# Editing a minibinder against a ferric uptake regulation protein

A tyrosine on a target loop marks this site on the ferric uptake regulation protein from Planctomycetota, with charged helices and another loop nearby. The binder has 63 residues and meets the site with two helices and their connecting loop. Structures and outcomes here are all computed, so each verdict comes from a model's assessment of the interface, not from an experiment.

Target sequence: MAELRPNSIPTDDDPPIDIADPLCAVFRRKLKAEGAKYTPERAQILDAIIRLDGMFEAETLQEHLKDRGQRVSKATVYRTIKLLQEAGIIQRVLFEDEQAHYQLVYGRRPSDLLIRVDTGEVIPIQVPELQQIRDRLAKEHGLKIQSHRLQVFAVGEGTKG

Starting binder: SEEEEEEEKKKLLKILEEKVIKHVKEYLEDAIEDGDIGQPEPIILFLIQMDNYYNYYKKLILQ

This is the structural model for those sequences.
Amino acid sequence: MAELRPNSIPTDDDPPIDIADPLCAVFRRKLKAEGAKYTPERAQILDAIIRLDGMFEAETLQEHLKDRGQRVSKATVYRTIKLLQEAGIIQRVLFEDEQAHYQLVYGRRPSDLLIRVDTGEVIPIQVPELQQIRDRLAKEHGLKIQSHRLQVFAVGEGTKG
Amino acid sequence: SEEEEEEEKKKLLKILEEKVIKHVKEYLEDAIEDGDIGQPEPIILFLIQMDNYYNYYKKLILQ
């Protein structure tokens, strides 16, 4: 049972603002590391993901691009999704149906998630207690936090089990 | 305190502005080095995304 040490320094309930690097800059650095270019198609894919602002599938993303008059090949979408995952910009969210779902994770306020597995709804939540625990544990081990992820999987109250 | 909050806001805005300048500069330098400066669409999209980034954090800081 871990116990958080009291700190004599006054702390407000509001967490401090952390200014992350811009998504486009993170993506550009990943592309440069792979010897790839920041093409209009890849910029359009990133912009579409930001605009969807939720969980998506590659087909939904491709349909969104098409609706905006932006025709991007399926191959380019999948290759770009892979690069975005490796850069930590999006993450795969697994459901029982095994269709790949993704969501934007980088550059948001700490986005802990409550995921309804019965509907696929993703609910952003705030868990300030988790930040305190992670910071204490990192300090105890002489480590700097790079990130954390909390995903809580749930069903509606009327669902058995 | 109120005085500490105002000082923190000023510090965060300076950090934000410095990040915007840094990343735009790095992008343009890389584009010049790669010979891509004559293709405006990726540049425009990058700058739009940087503007969105700036406005998002500015709003968050000034809340």

Every edit is in the binder. Each design is built from, and compared with, the best design so far.

## Helix 2 and the connecting loop

The first design changes leucine 45 to alanine and tyrosine 53 to asparagine, both in helix 2. Leu45 rests on target Ala43, while Tyr53 covers target Asp21 and Pro22 and hydrogen-bonds to the Ala20 backbone. Predicted binding is sharply reduced. No reliable pose emerges, perhaps because the smaller side chains give up too much packing.

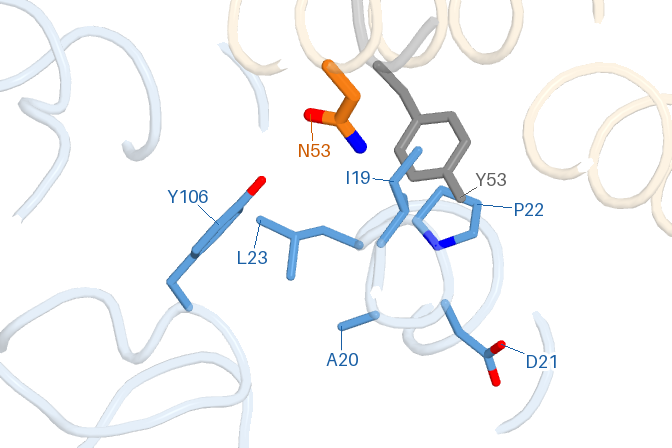
Tyrosine 53 to asparagine near target Ala20, Asp21 and Pro22, with the old side chain gray, the new one orange and the target blue. The close-ups each come from a single predicted structure, whose polar contacts are dashed; the discussion ignores those that don't recur across predictions.

In the binder's loop, glutamine 39 to tryptophan replaces a residue with no lasting target contact. This design comes out ahead in the prediction, and the edit is kept. Trp39 lies across target Lys37, Tyr38, Thr39 and Pro40, so its broad ring probably helps by burying loop surface.

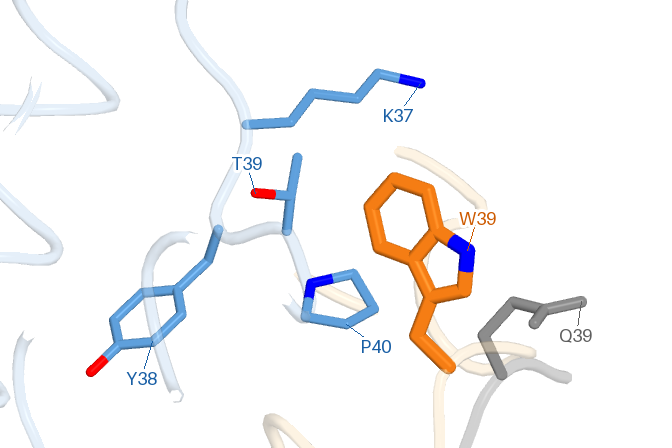
Glutamine 39 to tryptophan beside target Lys37 through Pro40.

Next come histidine 23 to leucine in helix 1 and proline 42 to leucine early in helix 2. His23 hydrogen-bonds to target Asp21 and touches Pro22 and Ala25; Pro42 sits against target Tyr38, Pro40 and Ala43. The pair is far inferior by the score. Leu23 keeps only target Pro22, while Leu42 contacts target Tyr38 through Pro40. The lost hydrogen bond, the lost proline rigidity or both could be responsible.

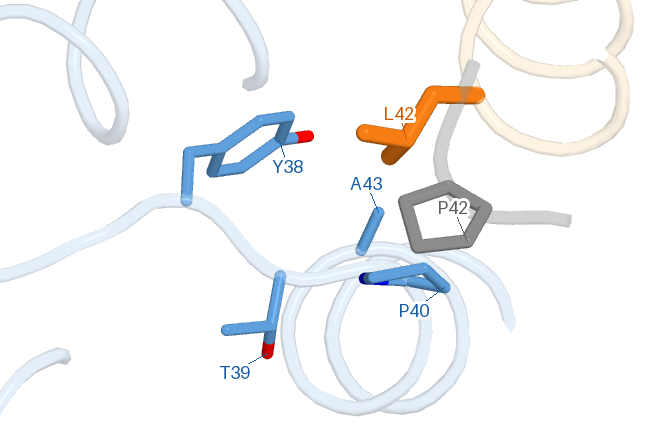
Proline 42 to leucine near target Tyr38, Pro40 and Ala43.

Glycine 38 to asparagine in the loop and asparagine 52 to glutamate in helix 2 alter two residues without steady target partners. Together they are predicted to stabilize the complex, and both carry forward. Glu52 forms a salt bridge with target Arg51, binder Gln49 gains a hydrogen bond to target Asp47, and Asn38 stays unengaged. The charge pair is a plausible cause, though it is not tested alone.

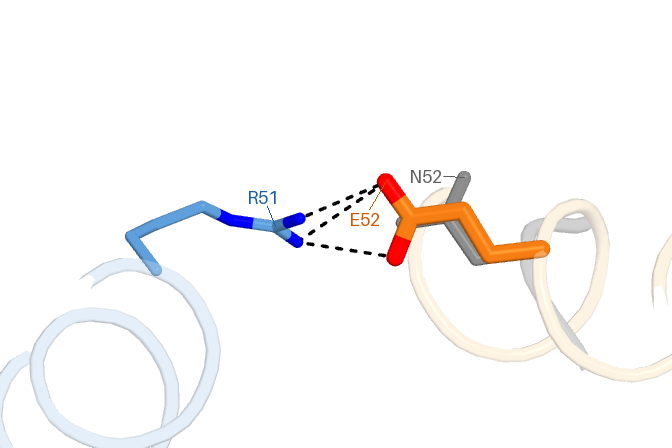
Asparagine 52 to glutamate beside target Arg51.

## Around the target's Tyr38 loop

Another design combines aspartate 34 to leucine in helix 1 with proline 42 to asparagine. Asp34 only grazes target Lys37, whereas Pro42 meets target Tyr38, Pro40 and Ala43. Predicted affinity is lower. Leu34 reaches target Arg28, Leu31 and Lys32, and both new residues hydrogen-bond to the target Tyr38 backbone. These gains may not repay the loss of proline packing and of binder Asp30's salt bridge to target Arg28.

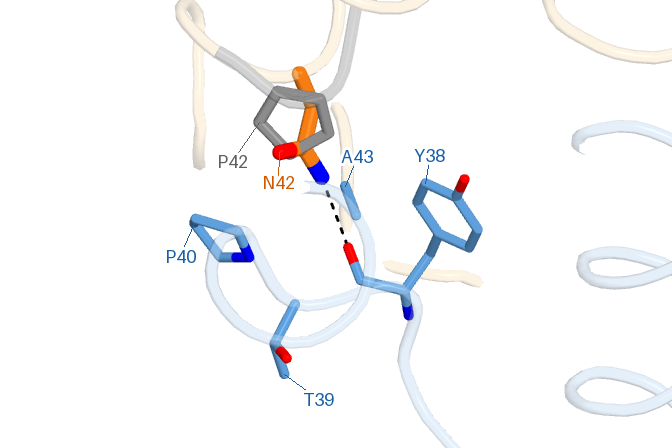
Proline 42 to asparagine near target Tyr38 and Pro40.

Glutamate 26 to isoleucine in helix 1 comes with tryptophan 39 to tyrosine. Glu26 pairs with target Arg28, and Trp39 covers target Lys37 through Pro40. The design falls far behind in the prediction. Neither replacement holds a target contact, which suggests that the smaller ring cannot stand in for tryptophan, although the lost salt bridge may contribute.

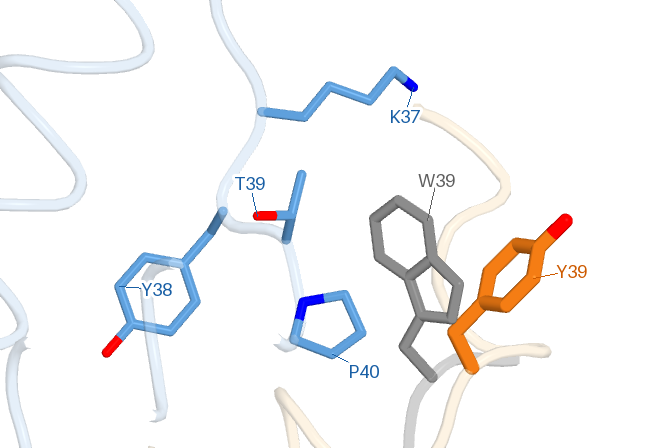
Tryptophan 39 to tyrosine beside target Lys37 through Pro40.

Proline 42 to lysine, on its own, replaces the ring lying against target Tyr38, Pro40 and Ala43. It is predicted to destabilize the complex greatly. Lys42 still touches target Tyr38 and Pro40 and hydrogen-bonds to the Tyr38 backbone, but target Lys37 loses its salt bridge to binder Asp36 and its packing with Trp39. A long, flexible cation seems to unsettle this corner.

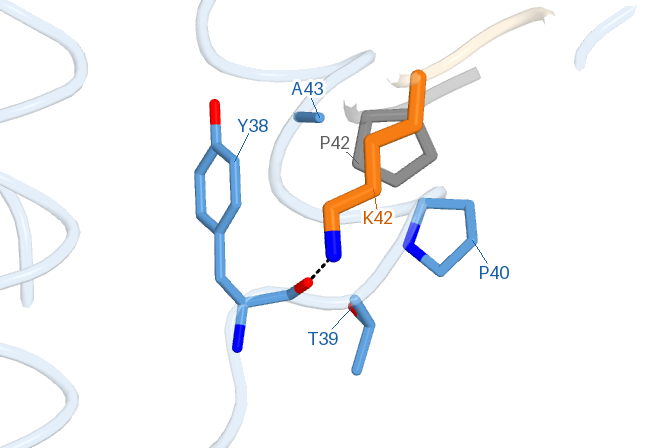
Proline 42 to lysine near target Tyr38, Pro40 and Ala43.

## The central helical face

Aspartate 36 to threonine in the loop is paired with glutamine 49 to histidine in helix 2. Asp36 forms a salt bridge with target Lys37; Gln49 touches target Cys24 and Ile50 and hydrogen-bonds to Asp47. Predicted binding is improved, making this the best design so far. Thr36 stays against target Lys37 without the charge pair, while His49 keeps the glutamine's contacts and adds packing with target Leu46 and Asp47. The ring may fill this space better, though either edit could contribute.

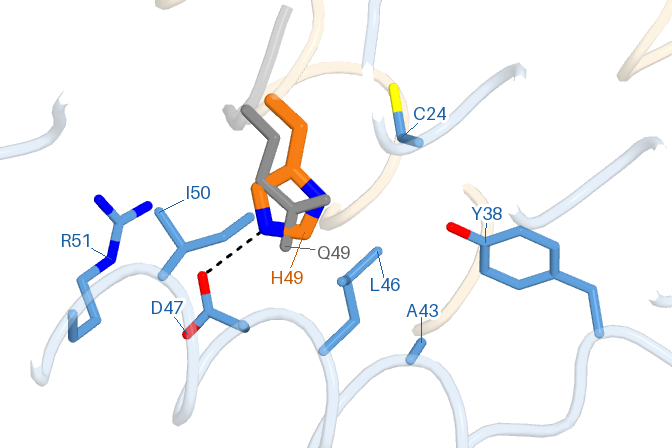
Glutamine 49 to histidine among target Cys24, Leu46, Asp47 and Ile50.

Proline 42 to tryptophan and tyrosine 56 to isoleucine lie far apart on helix 2. Pro42 now contacts target Tyr38 through Pro40, and Tyr56 leans on target Pro6. Predicted affinity is much lower. The binder has no dependable placement, so crowding by Trp42 is only a guess.

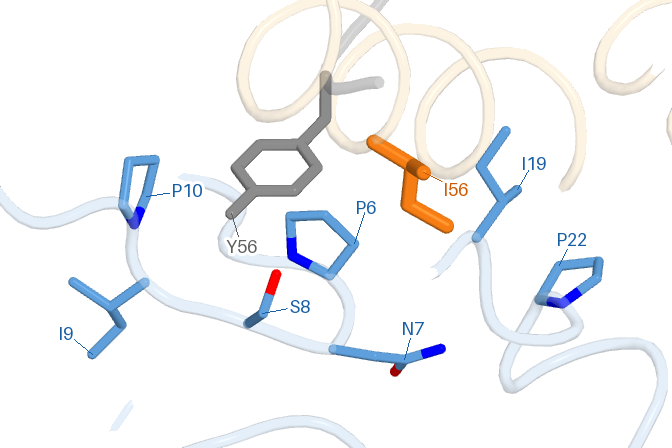
Tyrosine 56 to isoleucine, overlaid on the earlier pose near target Pro6 and Ile9.

Leucine 45 to lysine accompanies tyrosine 53 to valine. Leu45 lies against target Ala43, Gln44 and Asp47, and Tyr53 against target Ala20 through Pro22. By the score, the result is far inferior. As with the earlier edits at this pair, no convincing pose forms, suggesting that at least one original side chain supplies important packing.

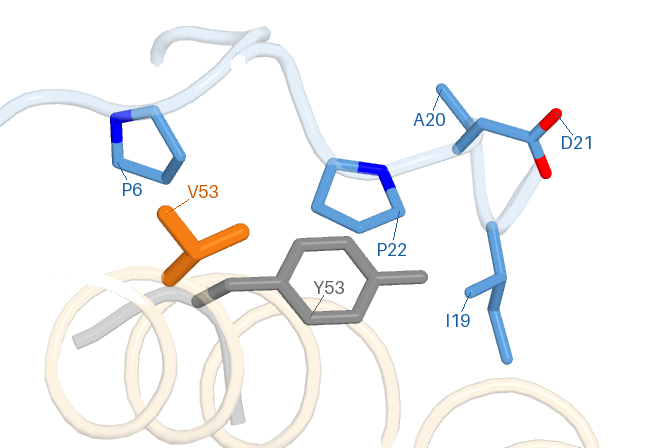
Tyrosine 53 to valine, overlaid on the earlier pose near target Ala20 through Pro22.

The next edits are leucine 16 to arginine in helix 1 and phenylalanine 46 to tryptophan in helix 2. Leu16 touches target Ile19; Phe46 nestles among target Cys24, Ala25 and Tyr38. Predicted binding is greatly reduced. The pose is uncertain, but a charge at a nonpolar contact or an oversized ring could each do harm.

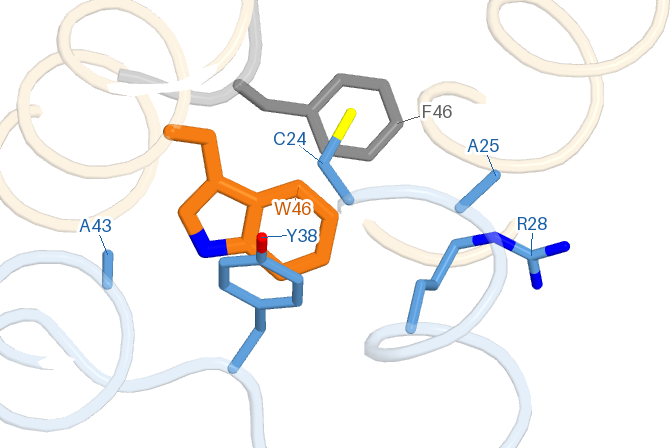
Phenylalanine 46 to tryptophan, overlaid on the earlier pose near target Cys24, Ala25 and Tyr38.

## Helix 1 and the charged rim

In helix 1, leucine 12 to glutamate joins lysine 19 to arginine. Leu12 contacts target Ile17, while Lys19 touches target Ile19 and pairs with Asp21. Predicted binding is essentially unchanged, and neither edit is kept. Glu12 only brushes the target, and Arg19 trades the salt bridge for a hydrogen bond to the target Ile19 backbone. These contacts may be minor, or the changes may offset each other.

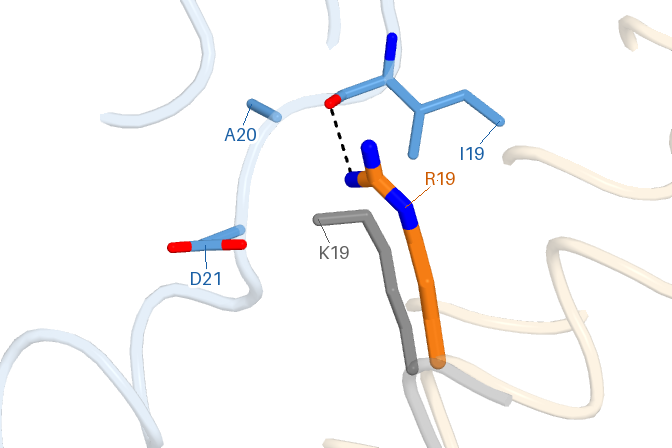
Lysine 19 to arginine beside target Ile19, Ala20 and Asp21.

Aspartate 30 to tryptophan and methionine 50 to tryptophan put an indole on each helix. Asp30 forms salt bridges with target Arg28 and Lys32; Met50 touches target Pro22 and Cys24. This design comes out far behind in the prediction. Trp30 contacts both basic residues without complementing their charge, Trp50 loses target Cys24, and binder Phe46 loses target Ala25 and Tyr38. Lost charge pairing and disturbed central packing are both plausible causes.

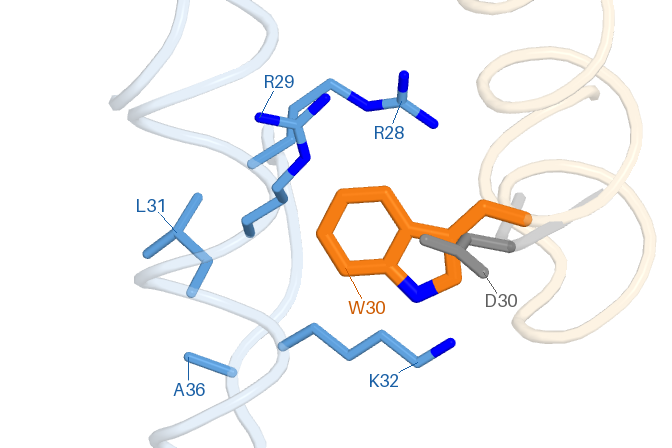
Aspartate 30 to tryptophan near target Arg28 and Lys32.

Glutamate 26 to leucine and glutamate 52 to lysine replace the partners of target Arg28 and Arg51, respectively. The design is about level by the score and is not adopted. Both salt bridges give way to glancing contacts. Neither seems essential, which weakens the salt-bridge explanation for the earlier Asn38 and Glu52 gain and points toward position 39 in the Ile26 and Tyr39 loss.

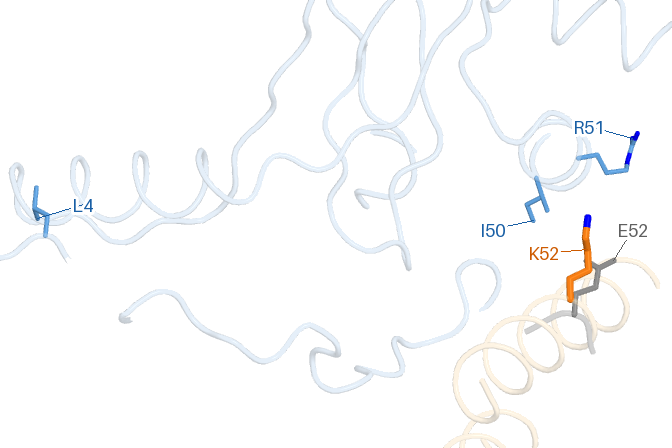
Glutamate 52 to lysine near target Ile50 and Arg51.

## Along helix 2

Proline 42 to phenylalanine is combined with glutamate 52 to tyrosine. Pro42 sits on target Tyr38 through Pro40, and Glu52 pairs with target Arg51. The edits are predicted to destabilize the complex severely. Phe42 retains only target Tyr38, and Tyr52 rests on target Ile50. Since position 52 has tolerated a change, the missing proline is the likelier cause.

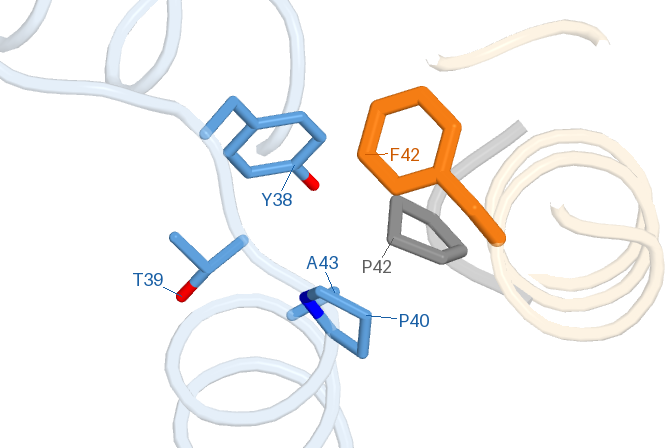
Proline 42 to phenylalanine near target Tyr38, Thr39 and Pro40.

Leucine 60 to valine shortens a side chain touching target Ile17. Predicted affinity is about the same, and leucine stays. Val60 reaches the same residue, so a smaller nonpolar group apparently suffices.

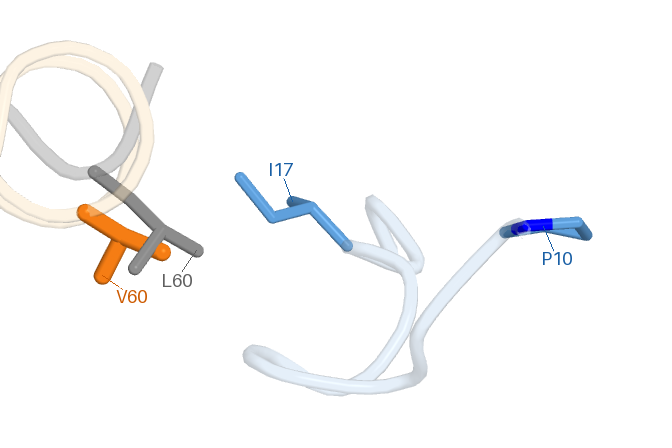
Leucine 60 to valine near target Pro10 and Ile17.

Glutamate 26 to aspartate and tyrosine 56 to lysine alter the contacts with target Arg28 and Pro6, respectively. The prediction is roughly a tie, and the edits are dropped. Asp26 skims target Arg28, while Lys56 hydrogen-bonds to the target Gly107 backbone, possibly making up for the lost ring contact.

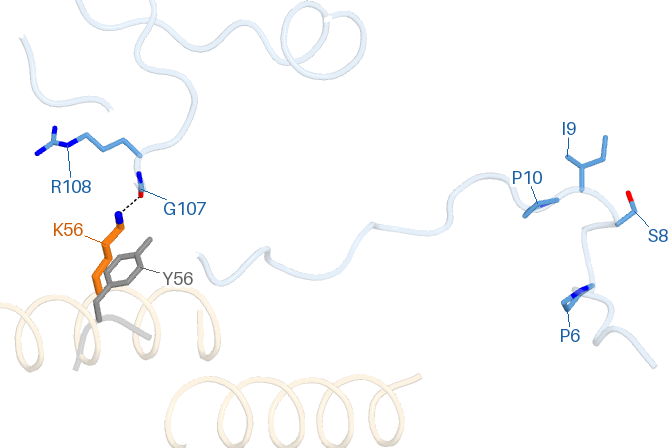
Tyrosine 56 to lysine near target Pro6 and Gly107.

## The whole interface

The best design overall carries Thr36, Asn38, Trp39, His49 and Glu52. It is far superior to the start by the score, and its interface is confidently modelled.

Final binder: SEEEEEEEKKKLLKILEEKVIKHVKEYLEDAIEDGTINWPEPIILFLIHMDEYYNYYKKLILQ

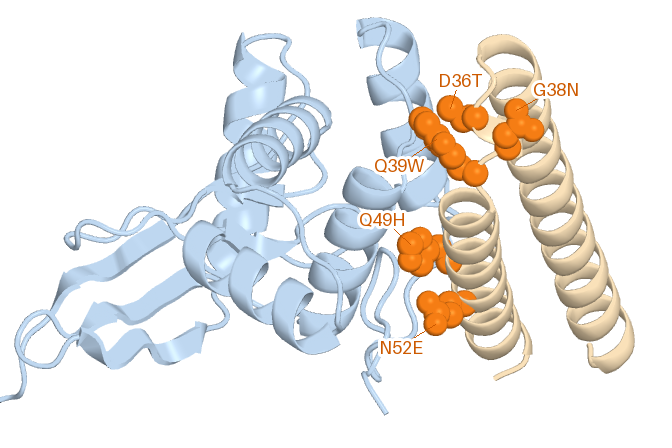
The final complex, with the target pale blue, the binder pale orange and side chains that differ from the start as orange spheres.

The predictions favor a binder with a broad tryptophan at 39 and a compact proline at 42 against the target's Tyr38 loop, and single edits support both choices. Paired edits suggest keeping nonpolar Leu45, Phe46 and Met50 in the center, with rings that also hydrogen-bond at 49 and 53. With the same caution, they favor nonpolar Leu16 on target Ile19, hydrogen-bonding His23 at target Asp21, and acidic Asp30 by target Arg28 and Lys32.

Binder positions 12, 19, 26, 52, 56 and 60 appear more forgiving. For predicted binding, the changes to avoid are replacing Pro42, shrinking Trp39 or Tyr53, adding charge at 16 or 45, and putting tryptophan at 46 or 50.